The target was 3-dehydroquinate dehydratase from Lactobacillus.

Target sequence: MNCEVRKITFDDGQVRDAFVNKQKSAAEILDYTAKLANSKHMMEWRLDCFENATQMNHVIELANEINENFPDLYLMITFRSQKNGGHTELDSEDAYLNLVKILIEFQLSDAVDIELNHTSDRVEDLIACAHRQNMHVSQSEF

Starting nanobody, numbered sequentially along the chain: EVQLVESGGGLVQAGGSLRLSCVASGITLSSDVLAWYRQPPGNERDWVATIADDDTIYADSVKGRFTVSRDNAKNTLYLQMNSLEPEDTATYYCWDYNSDIWGQGTLVTVSS

Here is the predicted structure of the unmutated complex.
């Protein structure tokens, strides 16, 4: 069984290998995480593939469940916007930025991906907020 | 039409307390993500607190002093502010994630 692995470079220069979780349902996301949680790799959760990705209360609930069941897992959350190849369309650039803001505010993960091709002032604020929360940041260029 | 209306602001001495309210109309707050922000005079709007279902998170500057809550029957978001400091002086805004709508704000002034 081939698992998607990619190398993640954070904006502080750290590099980690990650299993990429693109499952659709909460149960599938948790099952995939359980199969890989004992590896030495981190996990990238591609949130844009989650069937409830636009229902933030469901996103928070699932993130909390991942963190509770797999407390030693190093987790990055990535919402890949549709313009950059993702699987969930949002209504606006502001919707993307607001989604990422909530992920950071609730400290749902150890790391977060932030796409750079959005309104620069808001992107800079998100990066600064993530760093204040001691989250690592993957800055994605497109 | 969707509206959020803040109230409860005023002048208070340092160490005092206030409770802010944000009443929503045209939307139902019960399953939404809601936040309080504040804008100090001459400064940018800063995040204060967010609530999603029973989960709450606070900015470091207000942890232990502020409590966000909601009353679903009244479609109202609250911010209880205790141990107020002059640095808490700001216009306070509520924000609804799903609609991306802001209230008009309520002014809180904390005197030393």
């Amino acid at each position: 069984m081939n698992c998607e692995v990619r190398k993640i470079t954070f904006d502080d220069g750290q590099v980690r290998d990650a299993f990429v979780n693109k499952q659709k349902s909460a149960a599938e996301i948790l099952d995939y995480t359980a199969k890989l949680a004992n590896s030495k790799h981190m996990m990238e959760w591609r949130l844009d593939c989650f069937e409830n990705a636009t229902q933030m209360n469901h996103v928070i609930e699932l993130a909390n469940e991942i963190n509770e069941n797999f407390p030693d897992l190093y987790l990055m959350i990535t919402f890949r916007s549709q313009k950059n190849g993702g699987h969930t369309e949002l209504d606006s650039e502001d919707a993307y930025l607001n989604l990422v803001k909530i992920l950071i505010e609730f400290q749902l993960s150890d790391a977060v991906d932030i796409e750079l091709n959005h309104t620069s002032d808001r992107v800079e604020d998100l990066i600064a907020c993530a760093h204040r929360q001691n989250m690592h940041v993957s800055q994605s260029e497109f | 039409e969707v509206q959020l209306v803040e109230s409860g602001g005023g002048l208070v001495q340092a160490g005092g307390s206030l409770r802010l309210s944000c009443v929503a109309s045209g939307i139902t707050l019960s399953s939404d993500v809601l936040a309080w922000y504040r804008q100090p005079p001459g400064n940018e709007r800063d995040w204060v607190a967010t609530i999603a279902d029973d989960d709450t998170i606070y900015a470091d500057s207000v942890k232990g002093r502020f409590t966000v809550s909601r009353d679903n029957a009244k479609n109202t978001l609250y911010l209880q502010m205790n141990s107020l400091e002059p640095e808490d002086t700001a216009t306070y805004y509520c924000w609804d994630y799903n609609s991306d709508i802001w209230g008009q704000g309520t002014l809180v002034t904390v005197s030393s």

All structures and outcomes here came from computational prediction, and no binding was measured.

The first candidate, W95T, replaced the nanobody's CDR3 Trp95, which lay against target Asn98, Lys101 and Ile102. Predicted binding was much weaker than for the starting design, which remained the reference. No reliable pose emerged, probably because threonine is too small to cover the surface that the indole ring had spanned.

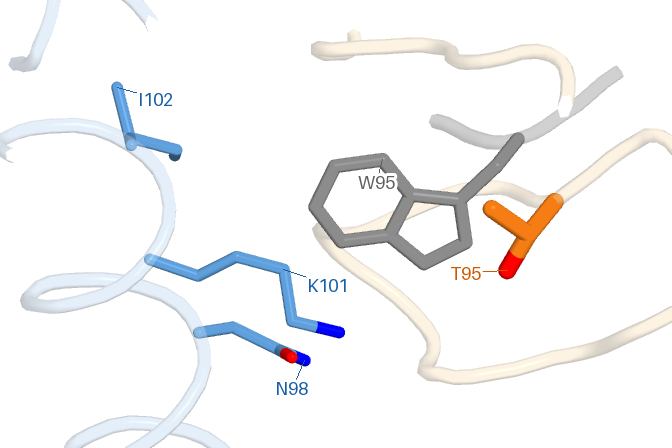
W95T beside target Asn98, Lys101 and Ile102, with the old side chain in gray, the new one in orange and target residues in blue. Here and below, any dashes link polar atoms that lie close in one sampled model; the text counts only contacts that most of the models share.

Y97F altered CDR3 Tyr97, whose ring nestled among target Met56, Asn98, Leu99 and Ile102. The substitution was expected to hurt badly, and the model could not place the nanobody with confidence. Only a hydroxyl had been removed, and no hydrogen bond had been assigned to it, so the contacts did not explain the loss.

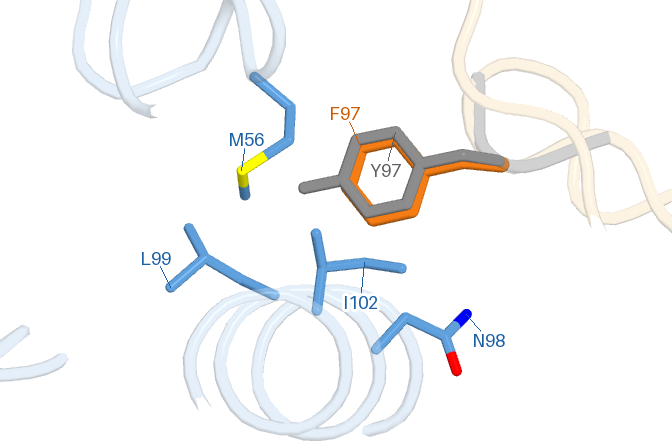
Y97F laid onto the reference pose, with target Met56, Asn98, Leu99 and Ile102.

W95I/Y97F changed both CDR3 aromatics, which together covered target Met56, Asn98, Leu99, Lys101 and Ile102. Predicted binding fell sharply, with no dependable pose. Since Y97F had done as much alone, the effect of isoleucine could not be judged.

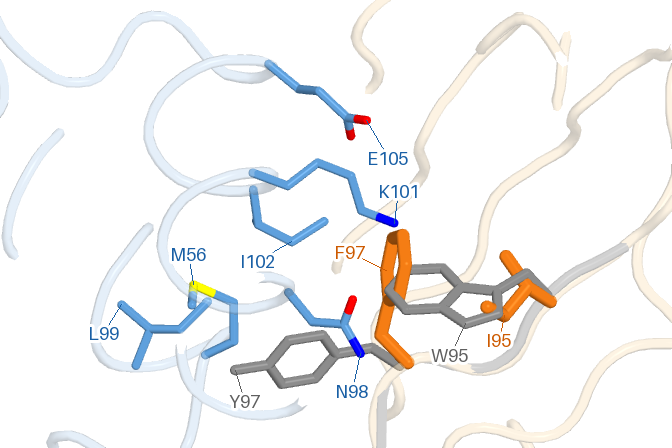
W95I/Y97F laid onto the reference pose, near target Met56, Asn98, Lys101 and Ile102.

T56F/Y97F combined a substitution at CDR2 Thr56, which had no steady contact with the target, with one at Tyr97, on the target's Met56 and Ile102 patch. The pair was expected to hurt greatly. The pose was again uncertain, so the added ring in CDR2 evidently did not make up for Y97F.

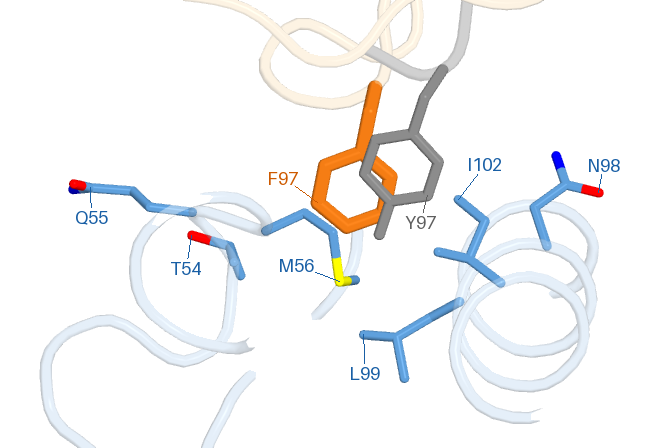
Y97F among target Met56, Asn98, Leu99 and Ile102.

D53T replaced CDR2 Asp53, which only grazed target Asn57. Predicted binding was stronger, and this candidate became the reference. Thr53 hydrogen-bonded to Asn57, with the backbone taking part as well. A neutral hydroxyl, able to donate as well as accept, probably suited the target's amide better than a carboxylate had.

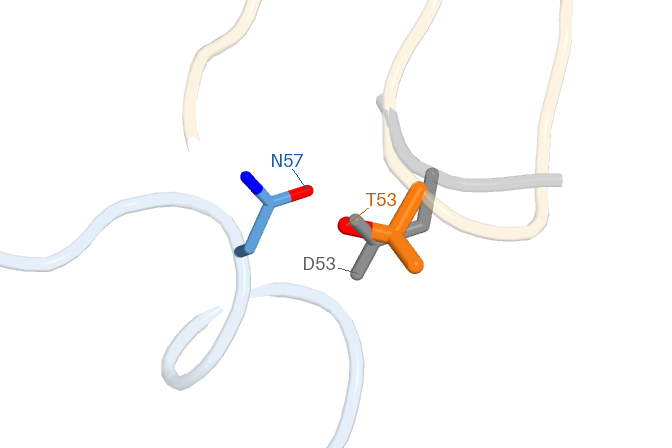
D53T next to target Asn57.

Y97E put an acid in place of the ring that rested on target Met56, Asn98, Leu99 and Ile102. Much weaker binding was predicted, and no trustworthy pose was found. A charge would likely be costly to bury in this mostly nonpolar patch, although the Y97F result showed that being nonpolar was not sufficient.

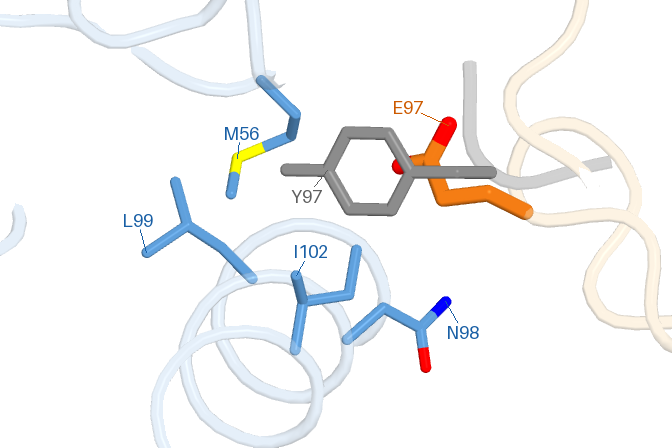
Y97E with target Met56, Asn98, Leu99 and Ile102.

A52L enlarged CDR2 Ala52, which touched target Phe106. It was expected to help and was carried forward with Thr53 as the new reference. The nanobody shifted: Leu52 lay against target Asn57, Ile60 and Glu61, while in CDR1 Asp32 reached Asn57 and Val33 reached Asn57 and Ile60. This packing apparently outweighed the loss of hydrogen bonds from the nanobody's Tyr37 to Lys101, Thr50 to Glu105 and Thr53 backbone to Asn57.

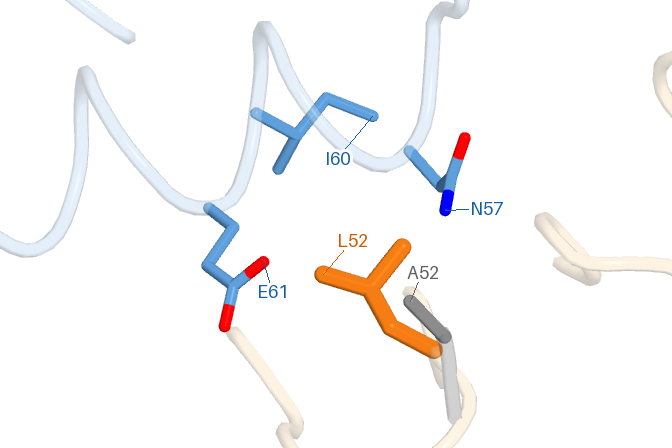
A52L with target Asn57, Ile60 and Glu61, the old binder laid onto the new pose.

L52A/D100N removed the leucine from target Asn57, Ile60 and Glu61 and neutralized CDR3 Asp100, which had no steady partner in this pose. Predicted binding was weaker. The nanobody moved, returning Ala52 to target Phe106 and restoring the Tyr37 and Thr50 hydrogen bonds, while Asn100 bonded to target Asn98. Losing the packing gained with Leu52 may have been the cost, but the two substitutions were not separated.

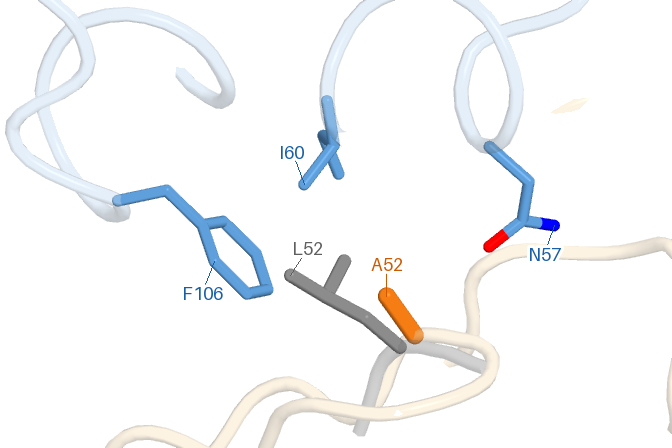
L52A with target Asn57, Ile60 and Phe106, the old binder laid onto the new pose.

D32Q/I57V changed CDR1 Asp32, which leaned on target Asn57, and CDR2 Ile57, which met target Asn64 and Phe106. This candidate was expected to hurt severely and yielded no credible pose. Either the longer glutamine or the shorter valine could have disturbed the fit.

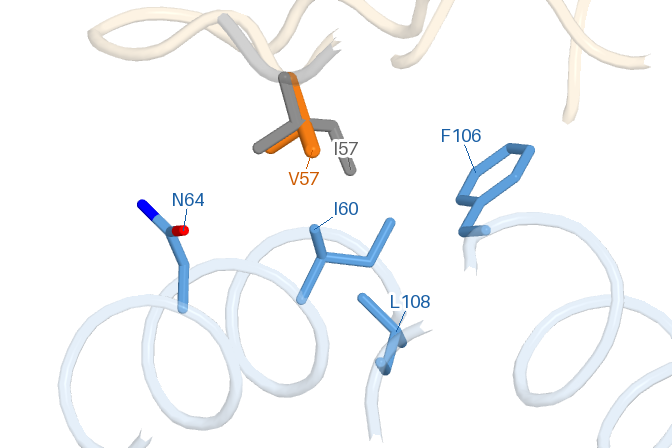
I57V laid onto the reference pose, near target Ile60, Asn64 and Phe106.

D55H replaced CDR2 Asp55, a hydrogen-bond partner of target Asn64. Predicted binding was essentially unchanged, and the reference was kept. His55 only brushed Asn64, and the nanobody's Ile57 left target Phe106, suggesting that neither contact was decisive in this pose.

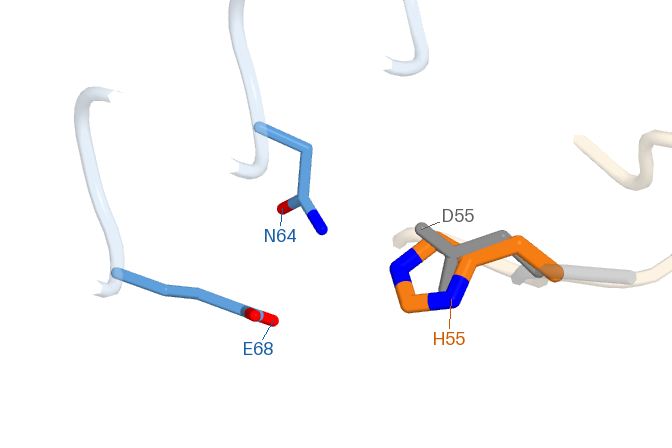
D55H near target Asn64 and Glu68.

D55P/Y97P placed prolines at Asp55, bonded to target Asn64, and at Tyr97, which in this pose rested only on target Met56. Binding was predicted to be far weaker, with no settled pose. Proline restricts the backbone and could have distorted either loop, though losing Tyr97 may have been enough.

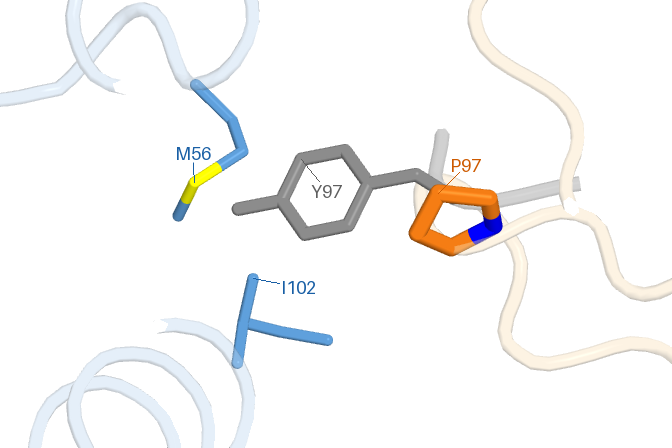
Y97P laid onto the reference pose, with target Met56 and Ile102.

T50N/Y97F altered CDR2 Thr50, against target Phe106, and Tyr97, against target Met56. The combination was expected to hurt considerably, and the placement became unreliable. Given the earlier results for Y97F, little could be concluded about Asn50.

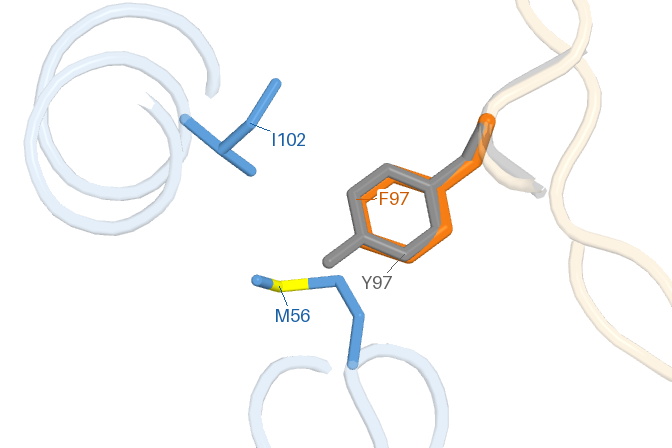
Y97F laid onto the reference pose, beside target Met56 and Ile102.

L52I/Y97W changed the branching of Leu52, which lay on target Asn57, Ile60 and Glu61, and enlarged the Tyr97 ring on target Met56. Predicted binding dropped steeply, and no pose was convincing. Both side chains stayed hydrophobic, so shape may have been the difficulty, at either position.

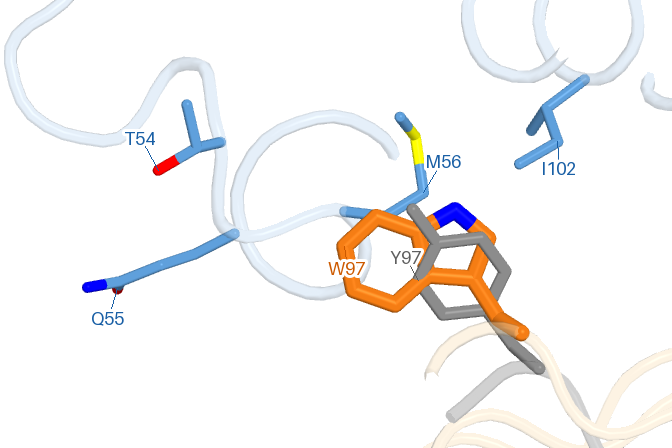
Y97W with target Thr54, Gln55, Met56 and Ile102.

D55R/I57V reversed the charge of Asp55, bonded to target Asn64, and shortened Ile57, which touched target Asn64 and Phe106. Far weaker binding was predicted, without a dependable pose. I57V was shared with an earlier candidate that fared similarly, which made it a suspect, but it was never tried alone.

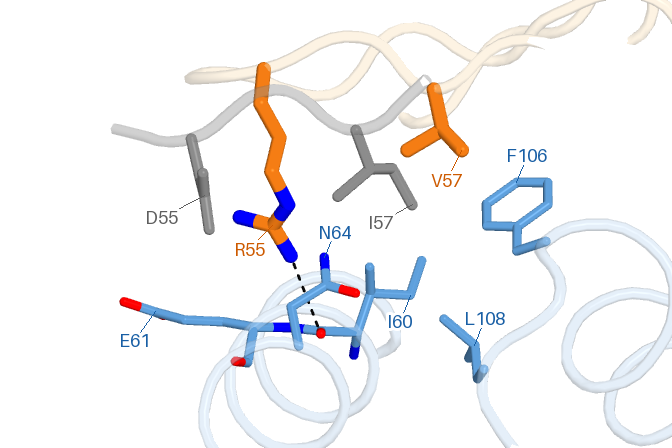
D55R/I57V near target Ile60, Glu61, Asn64 and Phe106.

I57A cut the nanobody's Ile57, in contact with target Asn64 and Phe106, down to a methyl group. It was expected to hurt substantially. The pose shifted, leaving Ala57 only skimming target Glu105 and Phe106. CDR1 lost its packing on target Asn57 and Ile60, and new contacts with Lys101, Ile102 and Glu105 did not compensate. The isoleucine had probably supported the pose adopted with Leu52.

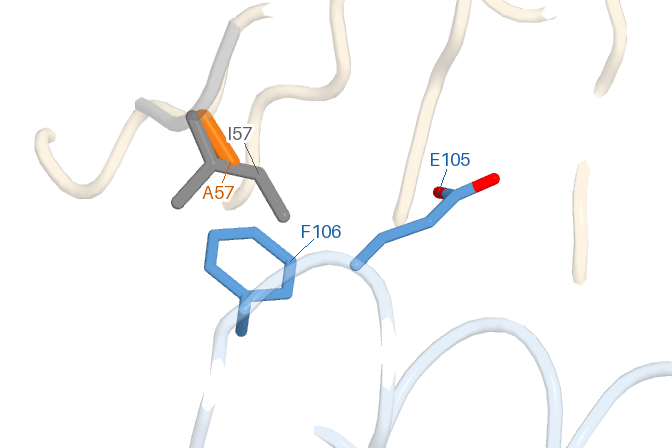
I57A with target Glu105 and Phe106, the old binder laid onto the new pose.

L52A/I57A shrank both Leu52, on target Asn57, Ile60 and Glu61, and Ile57, on target Asn64 and Phe106. Predicted binding was stronger, making this the reference. The nanobody shifted so that Ala57 sat against Phe106, while Ala52 lightly touched Asn57, Ile60 and Phe106. The CDR1 packing on target Asn57 and Ile60 was lost, but the nanobody's Tyr37 hydrogen-bonded to Lys101, and its Trp47 and Thr50 to Glu105.

This candidate differed from the earlier D53T reference only by I57A, so that substitution was expected to help alongside Ala52 although it hurt alongside Leu52. Two small side chains may have let this face settle closer around Phe106.

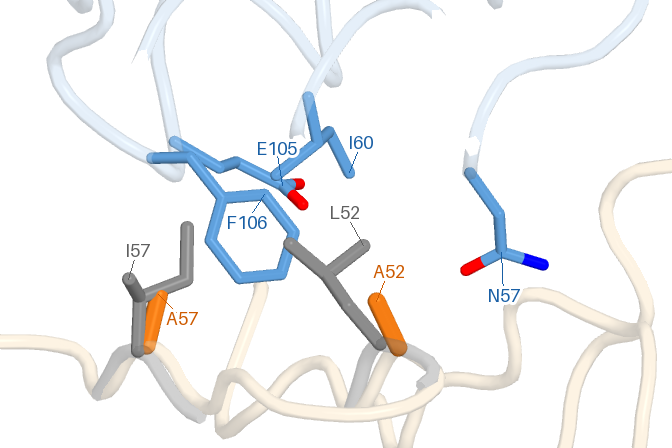
L52A/I57A with target Asn57, Ile60, Glu105 and Phe106, the old binder laid onto the new pose.

D55V replaced Asp55, which now both hydrogen-bonded to target Asn64 and touched Phe106. The substitution was expected to hurt greatly. Val55 kept the Phe106 contact but lost the hydrogen bond, and a new backbone bond from the nanobody's Asp32 to target Asn57 did not offset it. Histidine had lost the same bond harmlessly in the Leu52 pose, so either the bond mattered more here or a nonpolar, branched side chain suited the loop poorly.

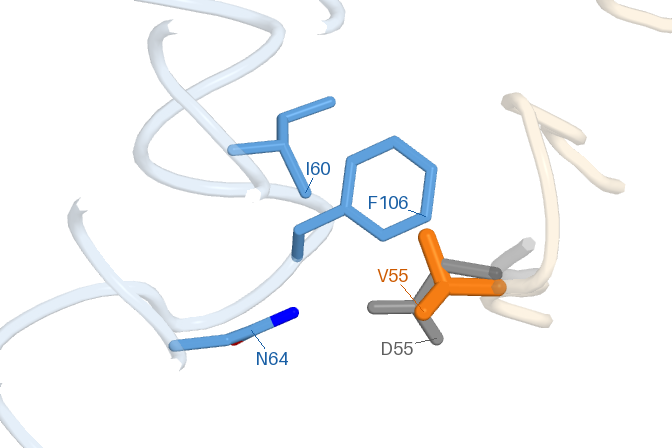
D55V near target Ile60, Asn64 and Phe106.

The best design was the starting nanobody with D53T/I57A, position 52 having returned to alanine. Its interface was modelled with confidence, and its predicted binding was far stronger than at the start.

Final sequence: EVQLVESGGGLVQAGGSLRLSCVASGITLSSDVLAWYRQPPGNERDWVATIATDDTAYADSVKGRFTVSRDNAKNTLYLQMNSLEPEDTATYYCWDYNSDIWGQGTLVTVSS

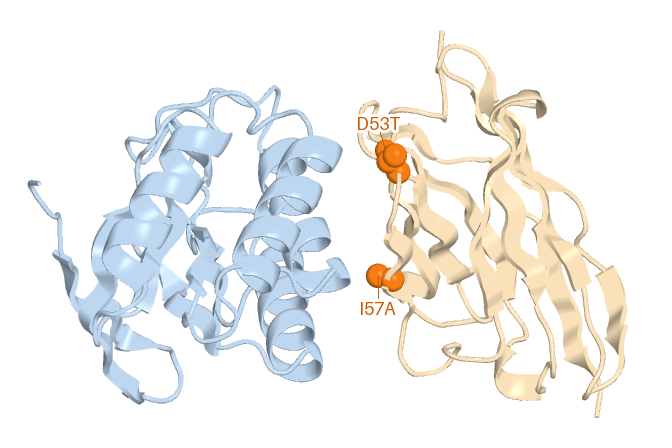
The whole final complex, with the target in pale blue, the nanobody in pale orange and the side chains changed by D53T/I57A as orange spheres.

The predictions favored two large CDR3 aromatics on this helical surface: Trp95 over target Asn98 and Ile102, and specifically tyrosine at 97, among target Met56, Asn98, Leu99 and Ile102. CDR1 Val33 added packing on Met56. In CDR2 they favored threonine at 53 for hydrogen bonds to target Asn57, a polar Asp55 facing target Asn64, and paired alanines at 52 and 57 near target Phe106. Framework Tyr37 bonded to target Lys101 and Glu105, with Trp47 and Thr50 also bonding to Glu105.

The predictions argued against shrinking Trp95, replacing Tyr97 even with phenylalanine, putting valine at 55, or combining Leu52 with Ala57. Two like-charge pairs remained, the nanobody's Glu44 near target Asp125 and its Asp100 near target Asp94, and whether relieving them would improve predicted binding was left unresolved.